Antibody Fv design against ribosomal protein bL25

Target, large ribosomal subunit protein bL25 from aphid secondary symbionts: MITINATVRDVKDQVKGASRRLRAKNKFPAVVYGGTEQAISIVLEQDVITNLESKPGFYGEPLTLMIDDKANNVKVQAVQRHPFKPKFTHIDFMRVYTQ

Starting Fv, numbered sequentially along each chain: VH: QVQLVQSGAEVKKPGASVKVSCKASGYTFTDYFINWVRQAPGQGLEWMGDIYLRIGHPQYDKKFQGRVTMTRDTSISTAYMELSRLRSDDTAVYYCARQDIFAPGAGGFDVWGQGTTVTVSS VL: DIQMTQSPSFLSASVGDRVTITCRASQGISIYLAWYQQKPEKAPKRLIYAADILDSGVPSRFSGSGSGTEFTLTISSLQPEDFATYYCQQNKENPSTFGQGTKLEIK

Backbone model:
């Protein structure tokens, strides 16, 4: 099964223009939403996600998102891409519960 | 300039519904949650729920589950809150407030609408 | 649910005074706390977020501190325009919850 390691976005990285600076470092923001917990803003690595995107089950199946050593069962809800570079600009993950 | 403008005051009878609108301007609407917060006369602030505007997915306080519906229309940058089966203790000012998706827990609510007074009386 | 308790509920002070308002959470909320100012018949206005980060355009006489369960809002030199009710808010867990408010009256 696909497992993604992510870090909680630093509060300092939440100021205006900070997402552009993350993307300049080959990183991009993502949001985890749904369930009973508050939404989480996270940082992902382009190269890691590009590699995992090519694997079966990245889209359309639940995956494990590790945030500060806590497992979150999620699905990819939406992907935003750079209009003319092969890079992600944002991913939305929806929390899912086990069946 | 960043602004949230709400619909006007409403007077309702018990058992009716009310739908309050919250129109955003001056920023990228879908980079935020909209939260709905109410304040009864002389009382504090009470969170009702939110909606993630990028996805359109709402979450509600269980106190309002089954009576509240939060929606949005991204084409006109507008969020909506509908409260049904109104009671006299639903009389309050209803606020919309935005929450940055990149600072969801830490940021609180940075911009608020002006409030919509809803009065429920027989 | 996480309960937020403010103290004092009412405060009367003179222009130039240093004022401190405290807010306690019923369980740990890390730094997921904001402070708001609300004037009569107006919407709340965010003053501080992430416990200690001053919002843009807020006078530097306002400051916040704390983490975990105990937080403070300080006004270092009270001005006449600071007459208002102040609320703390936790946003660590849903439902987000507010303190009951502190009404600050200027003598």

All structures and outcomes below were computed rather than measured, so they are plausible but untested predictions.

Step 1. Heavy I55V and F102D together were predicted to leave binding essentially unchanged. Heavy Asp102 traded packing on target Pro29 and His90 for a salt bridge to Arg9 and hydrogen bonds to Ser19 and Ser41. The shorter heavy Val55 lost target Asp92 and Met94, and three hydrogen bonds to target Tyr33 disappeared. Gains and losses may have cancelled, and the starting Fv remained the working design.

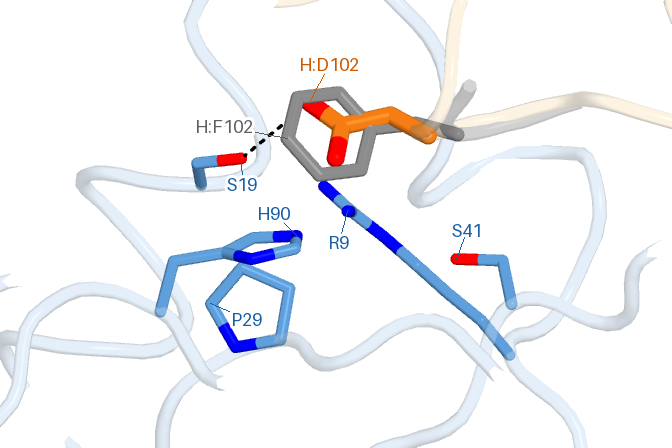
Heavy F102D, with the old side chain gray, the new one orange, and target Arg9, Ser19, Pro29, Ser41 and His90 blue. In every panel, a dashed line is a polar contact in that particular model; the text follows the consensus of the predictions, so the two can differ.

Step 2. With heavy R54Y and I55L, the Fv was predicted to bind far worse. Heavy Arg54 had formed a salt bridge with target Asp92, which tyrosine cannot replace, and heavy Ile55 had rested against target Gln77, Asp92 and Met94. No reliable complex emerged to show which swap mattered, and both were dropped.

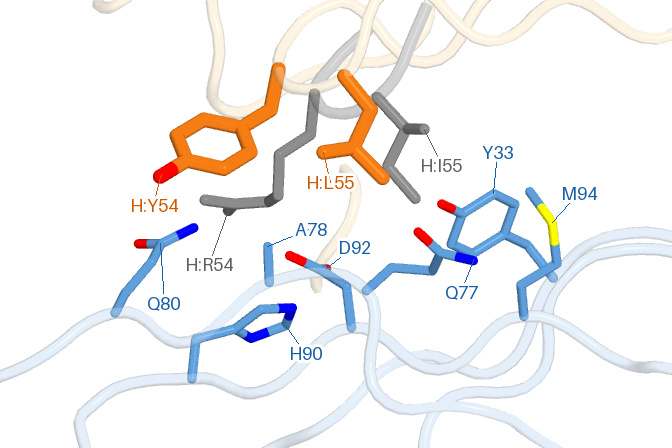
Heavy R54Y and I55L near target Gln77, Gln80, Asp92 and Met94.

Step 3. Heavy F102D with light E93H was predicted to strengthen binding, and both entered the working design. Heavy Asp102 again paired with target Arg9, suggesting that a carboxylate suited this basic patch better than a hydrophobic ring. Light His93 only grazed target Thr36 to Gln38, where glutamate had made no lasting contact. Neither swap was tested alone.

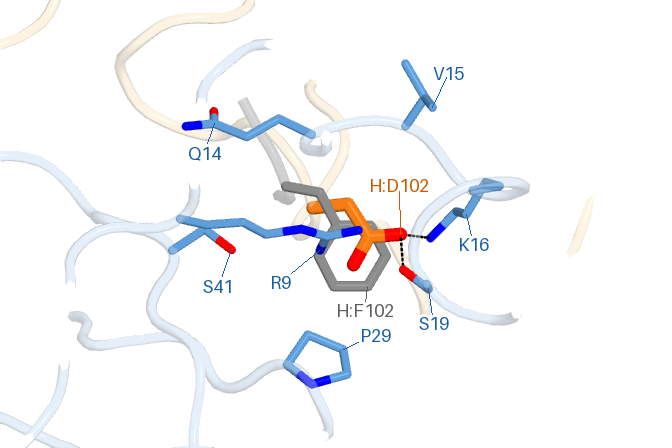
Heavy F102D near target Arg9, Lys16 and Ser19.

Step 4. Heavy D50K and R54P with light Y32H were predicted to weaken binding sharply and were discarded. The Fv could not be placed with confidence. Heavy Asp50 had hydrogen-bonded to target Tyr33, heavy Arg54 had paired with target Asp92, and light Tyr32 had leaned on target Ile40, so three separate contacts were at risk.

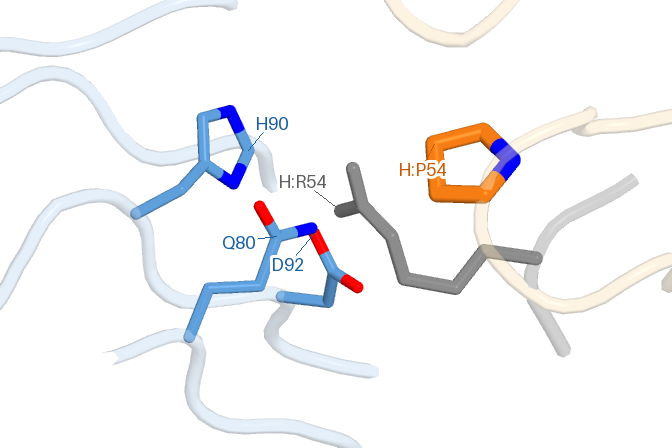
Heavy R54P beside target Gln80, His90 and Asp92.

Step 5. A variant carrying heavy H57F and the reversal light H93E was predicted to bind worse and was set aside. Heavy Phe57 still lay against target Tyr33 and Met94, but the backbone hydrogen bond to Tyr33 was gone. Light Glu93 merely brushed target Gln38. The missing bond, or an acid restored near target Glu37, may have contributed.

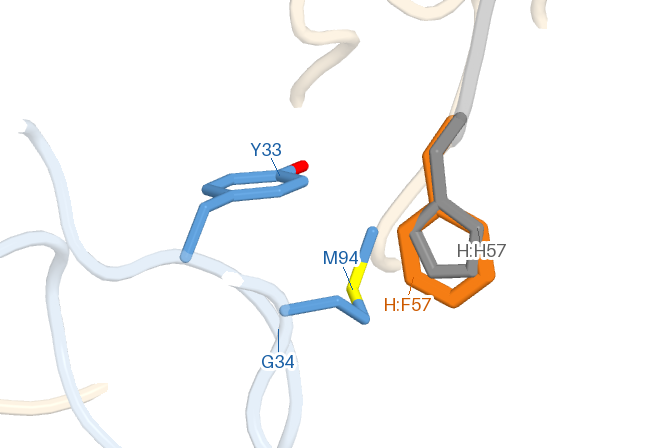
Heavy H57F with target Tyr33, Gly34 and Met94.

Step 6. Heavy G105N with light N94L and S96Q was predicted to strengthen binding, and all three were kept. Light Leu94 packed against target Glu37 and Gln38, whereas asparagine had held Thr36. Heavy Asn105 bonded to the backbone of target Ala39 through its side chain, as glycine had through its main chain. Light Gln96 stayed peripheral, while heavy Gln59 exchanged its bond to target Gln38 for bonds to Tyr33, Gly35 and Glu37. A better fit along this target loop seemed a likely explanation.

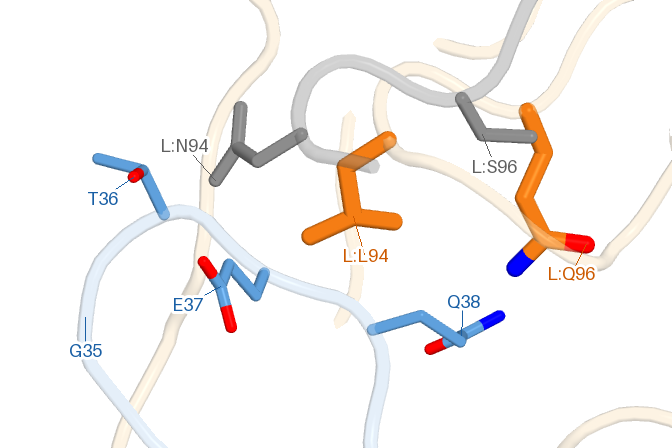
Light N94L and S96Q along target Gly35, Thr36, Glu37 and Gln38.

Step 7. After heavy P58S and light N91T, the Fv was predicted to bind better and became the working design. Direct contacts did not explain this: heavy Ser58, like proline, hardly met target Tyr33, and light Thr91 retained the backbone bond to target Gln38. The effect may have been indirect, since heavy Asp100 gained a salt bridge to target Lys16, although heavy Gln59 lost its recent hydrogen bonds.

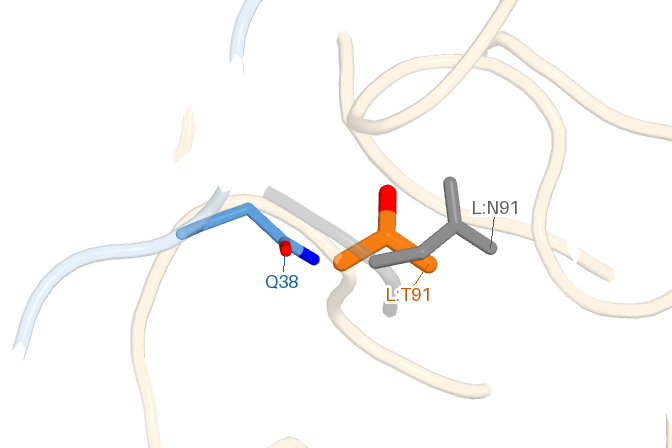
Light N91T beside target Gln38.

Step 8. Heavy D50W and D102Q with light H93Y were predicted to weaken binding and were not kept. Heavy Gln102 offered target Arg9 a hydrogen bond where aspartate had formed salt bridges with both Arg9 and Lys16. Heavy Trp50 replaced a hydrogen bond to target Tyr33 with packing, and heavy Arg54 lost its bridge to target Asp92. New packing of light Tyr93 on target Glu37 apparently did not compensate.

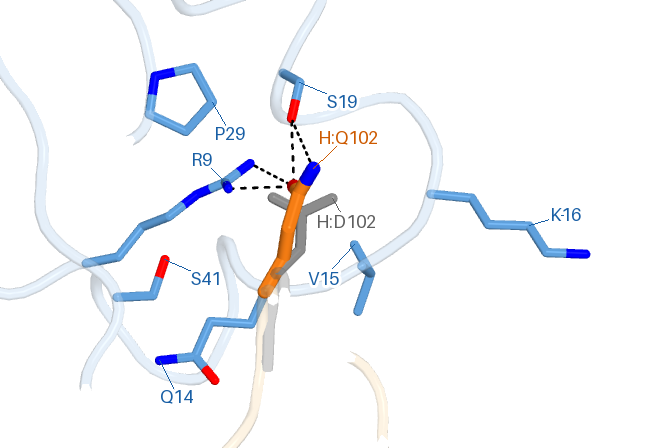
Heavy D102Q near target Arg9, Lys16 and Ser19.

Step 9. The combination of heavy F33Y, Y52R and R54N was predicted to bind far worse and was rejected. It yielded no trustworthy structure. Heavy Phe33 had contacted target Tyr33 and Ala39, and heavy Tyr52 and Arg54 had both engaged target Asp92. Replacing both of that acid's polar partners was plausibly costly.

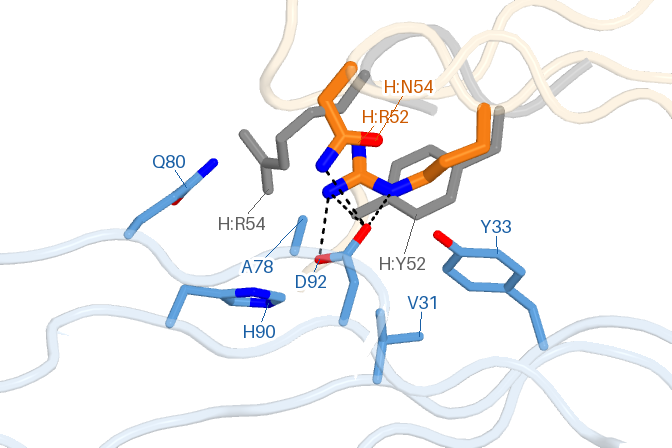
Heavy Y52R and R54N near target Tyr33, Gln80 and Asp92.

Step 10. Heavy Y52H and D102W with light T91S were predicted to weaken binding greatly, so the working design stood. Heavy Trp102 reached target His90 but gave up the salt bridges to Arg9 and Lys16. Heavy His52 kept the hydrogen bond to target Asp92 without tyrosine's packing there, and light Ser91 preserved its backbone bond. Aromatic bulk at heavy 102 seemed a poor substitute for charge.

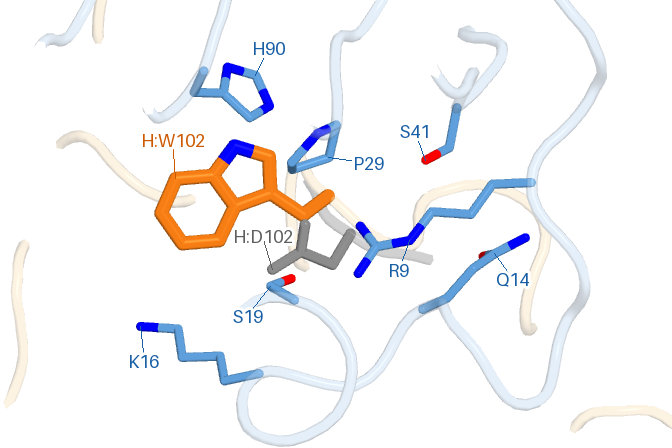
Heavy D102W among target Arg9, Lys16, Ser41 and His90.

Step 11. With heavy Y52N and D102K, the Fv was predicted to bind much worse, and neither swap was retained. Heavy Lys102 lost both salt bridges and sat close to target Arg23, where like charges probably repelled. The small heavy Asn52 still touched target Tyr33 but no longer engaged Asp92.

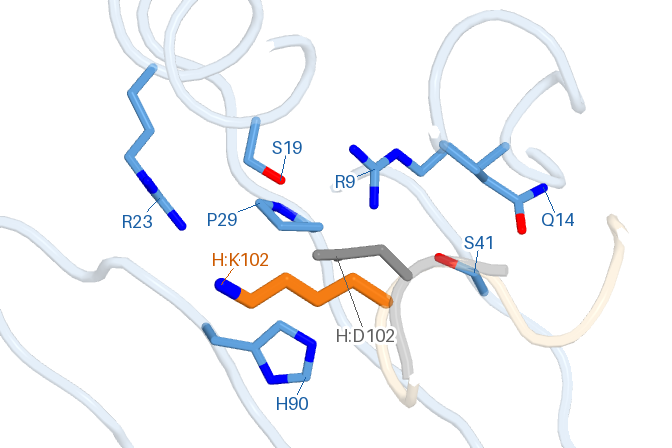
Heavy D102K near target Arg9, Arg23 and His90.

Step 12. Heavy Q59L and P104T were predicted to weaken binding and were left out. Heavy Leu59 matched glutamine's packing on target Tyr33 and Gly34. Heavy Thr104, however, met only target Ala39, whereas proline had also covered Ile40 and Ser41. The bridge from heavy Asp100 to target Lys16 vanished too, so the rigid proline may have helped shape CDR-H3.

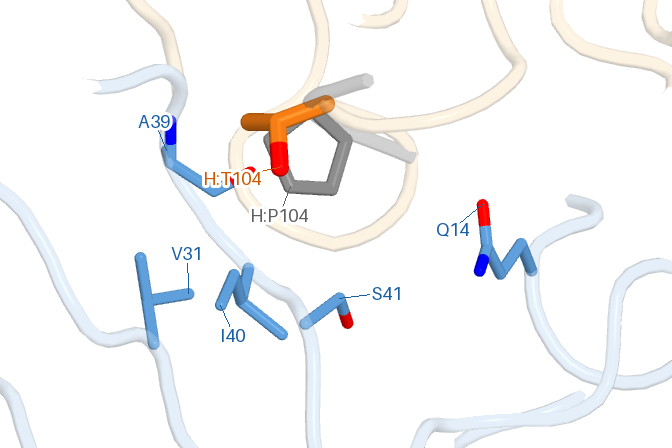
Heavy P104T beside target Ala39, Ile40 and Ser41.

Step 13. Heavy Y52N and I101P with light T91H gave a variant predicted to bind far worse, which was dropped. Heavy Asn52 did hydrogen-bond to target Asp92 this time, though without packing against it. Heavy Pro101 lost isoleucine's contact with target His90, and light His91 lost the backbone bond to target Gln38. Any of these losses could have mattered.

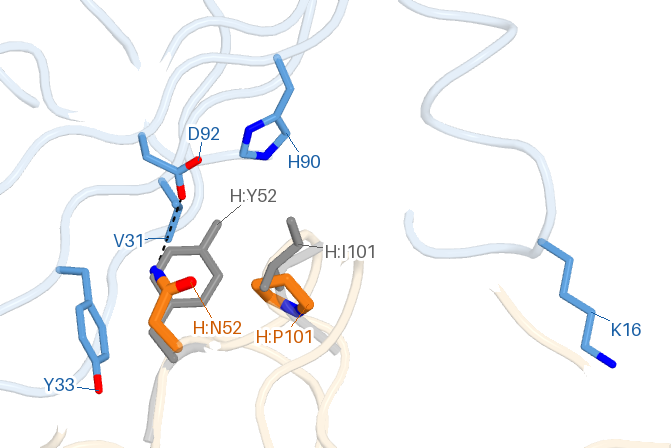
Heavy Y52N and I101P near target Val31, Tyr33, His90 and Asp92.

Step 14. Heavy Y52V and R54K were predicted to weaken binding severely and were discarded. Heavy Lys54 preserved the salt bridge to target Asp92 but lost Gln80. Heavy Val52 had no hydroxyl to offer target Asp92, and heavy Asp50 and His57 lost their bonds to target Tyr33. Conserving the positive charge was apparently not enough.

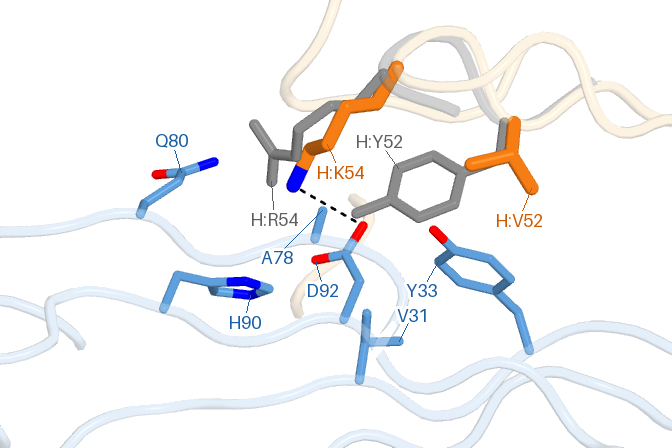
Heavy Y52V and R54K with target Tyr33, Gln80 and Asp92.

Step 15. Carrying heavy Y52H and Q99H, the Fv was predicted to bind worse, and the working design stayed. Heavy His52 again kept the hydrogen bond to target Asp92 but not the packing, perhaps because its ring is smaller. Heavy His99 lost a marginal contact with target Gln38, and heavy Asp100 no longer paired with target Lys16.

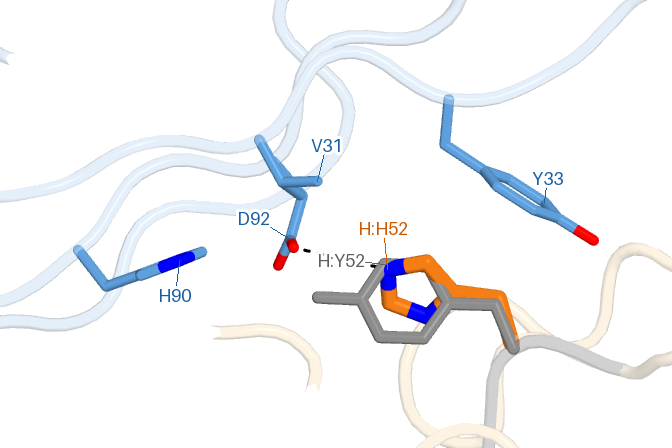
Heavy Y52H among target Val31, Tyr33, His90 and Asp92.

Step 16. Heavy F33Y and Y52P were predicted to weaken binding greatly and were rejected. No dependable bound arrangement was found. Both original rings had pressed against target Tyr33, and proline probably could not reproduce the hold of heavy Tyr52 on target Asp92.

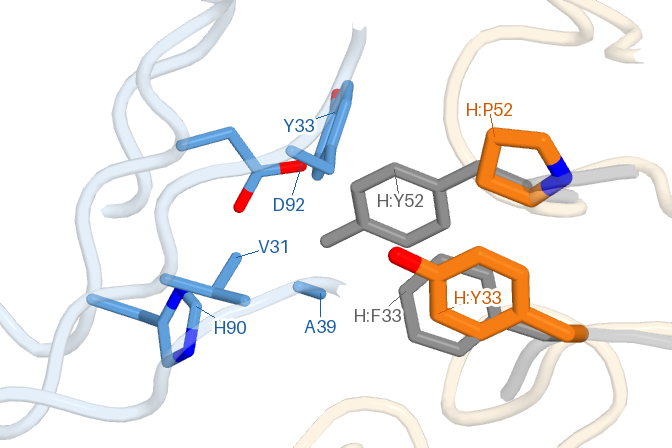
Heavy F33Y and Y52P near target Tyr33, Ala39 and Asp92.

The best design came from step 7 and was predicted to bind far better than the start, with a confidently modelled interface. It carried heavy P58S, F102D and G105N, and light N91T, E93H, N94L and S96Q.

Final sequence: VH: QVQLVQSGAEVKKPGASVKVSCKASGYTFTDYFINWVRQAPGQGLEWMGDIYLRIGHSQYDKKFQGRVTMTRDTSISTAYMELSRLRSDDTAVYYCARQDIDAPNAGGFDVWGQGTTVTVSS VL: DIQMTQSPSFLSASVGDRVTITCRASQGISIYLAWYQQKPEKAPKRLIYAADILDSGVPSRFSGSGSGTEFTLTISSLQPEDFATYYCQQTKHLPQTFGQGTKLEIK

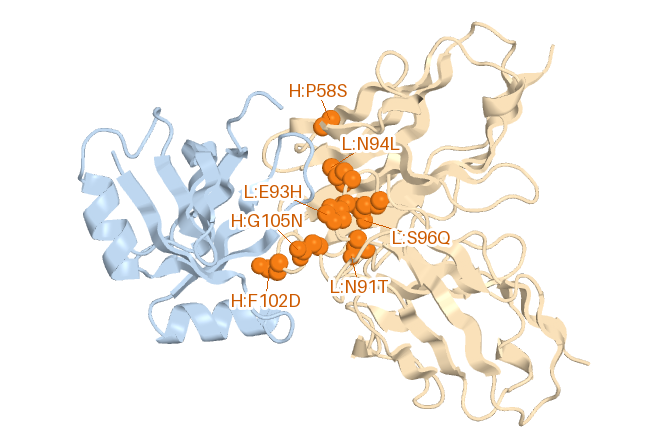
The final complex, with the target pale blue, the binder pale orange, and side chains that differ from the start as orange spheres.

The predictions favored matching two oppositely charged patches on the target. In CDR-H3, acidic heavy Asp100 and Asp102 faced the basic patch of target Arg9 and Lys16. In CDR-H2, heavy Arg54 supplied a positive charge for target Asp92, and heavy Tyr52 supplied both a ring and a hydroxyl. Target Tyr33 was held by aromatic heavy Phe33, Tyr52 and His57, plus a hydrogen bond from heavy Asp50. Nonpolar heavy Ile55, Ile101 and Pro104 covered the target's strands, while light Leu94, light Thr91 and heavy Asn105 met its loop at Gln38.

The predictions disfavored variants that removed the acid at heavy 102, replaced heavy Arg54 or Pro104, or put anything else tried in place of heavy Tyr52. Because every swap came with others, these preferences remained inferences, best supported at the repeatedly varied heavy positions 52, 54 and 102.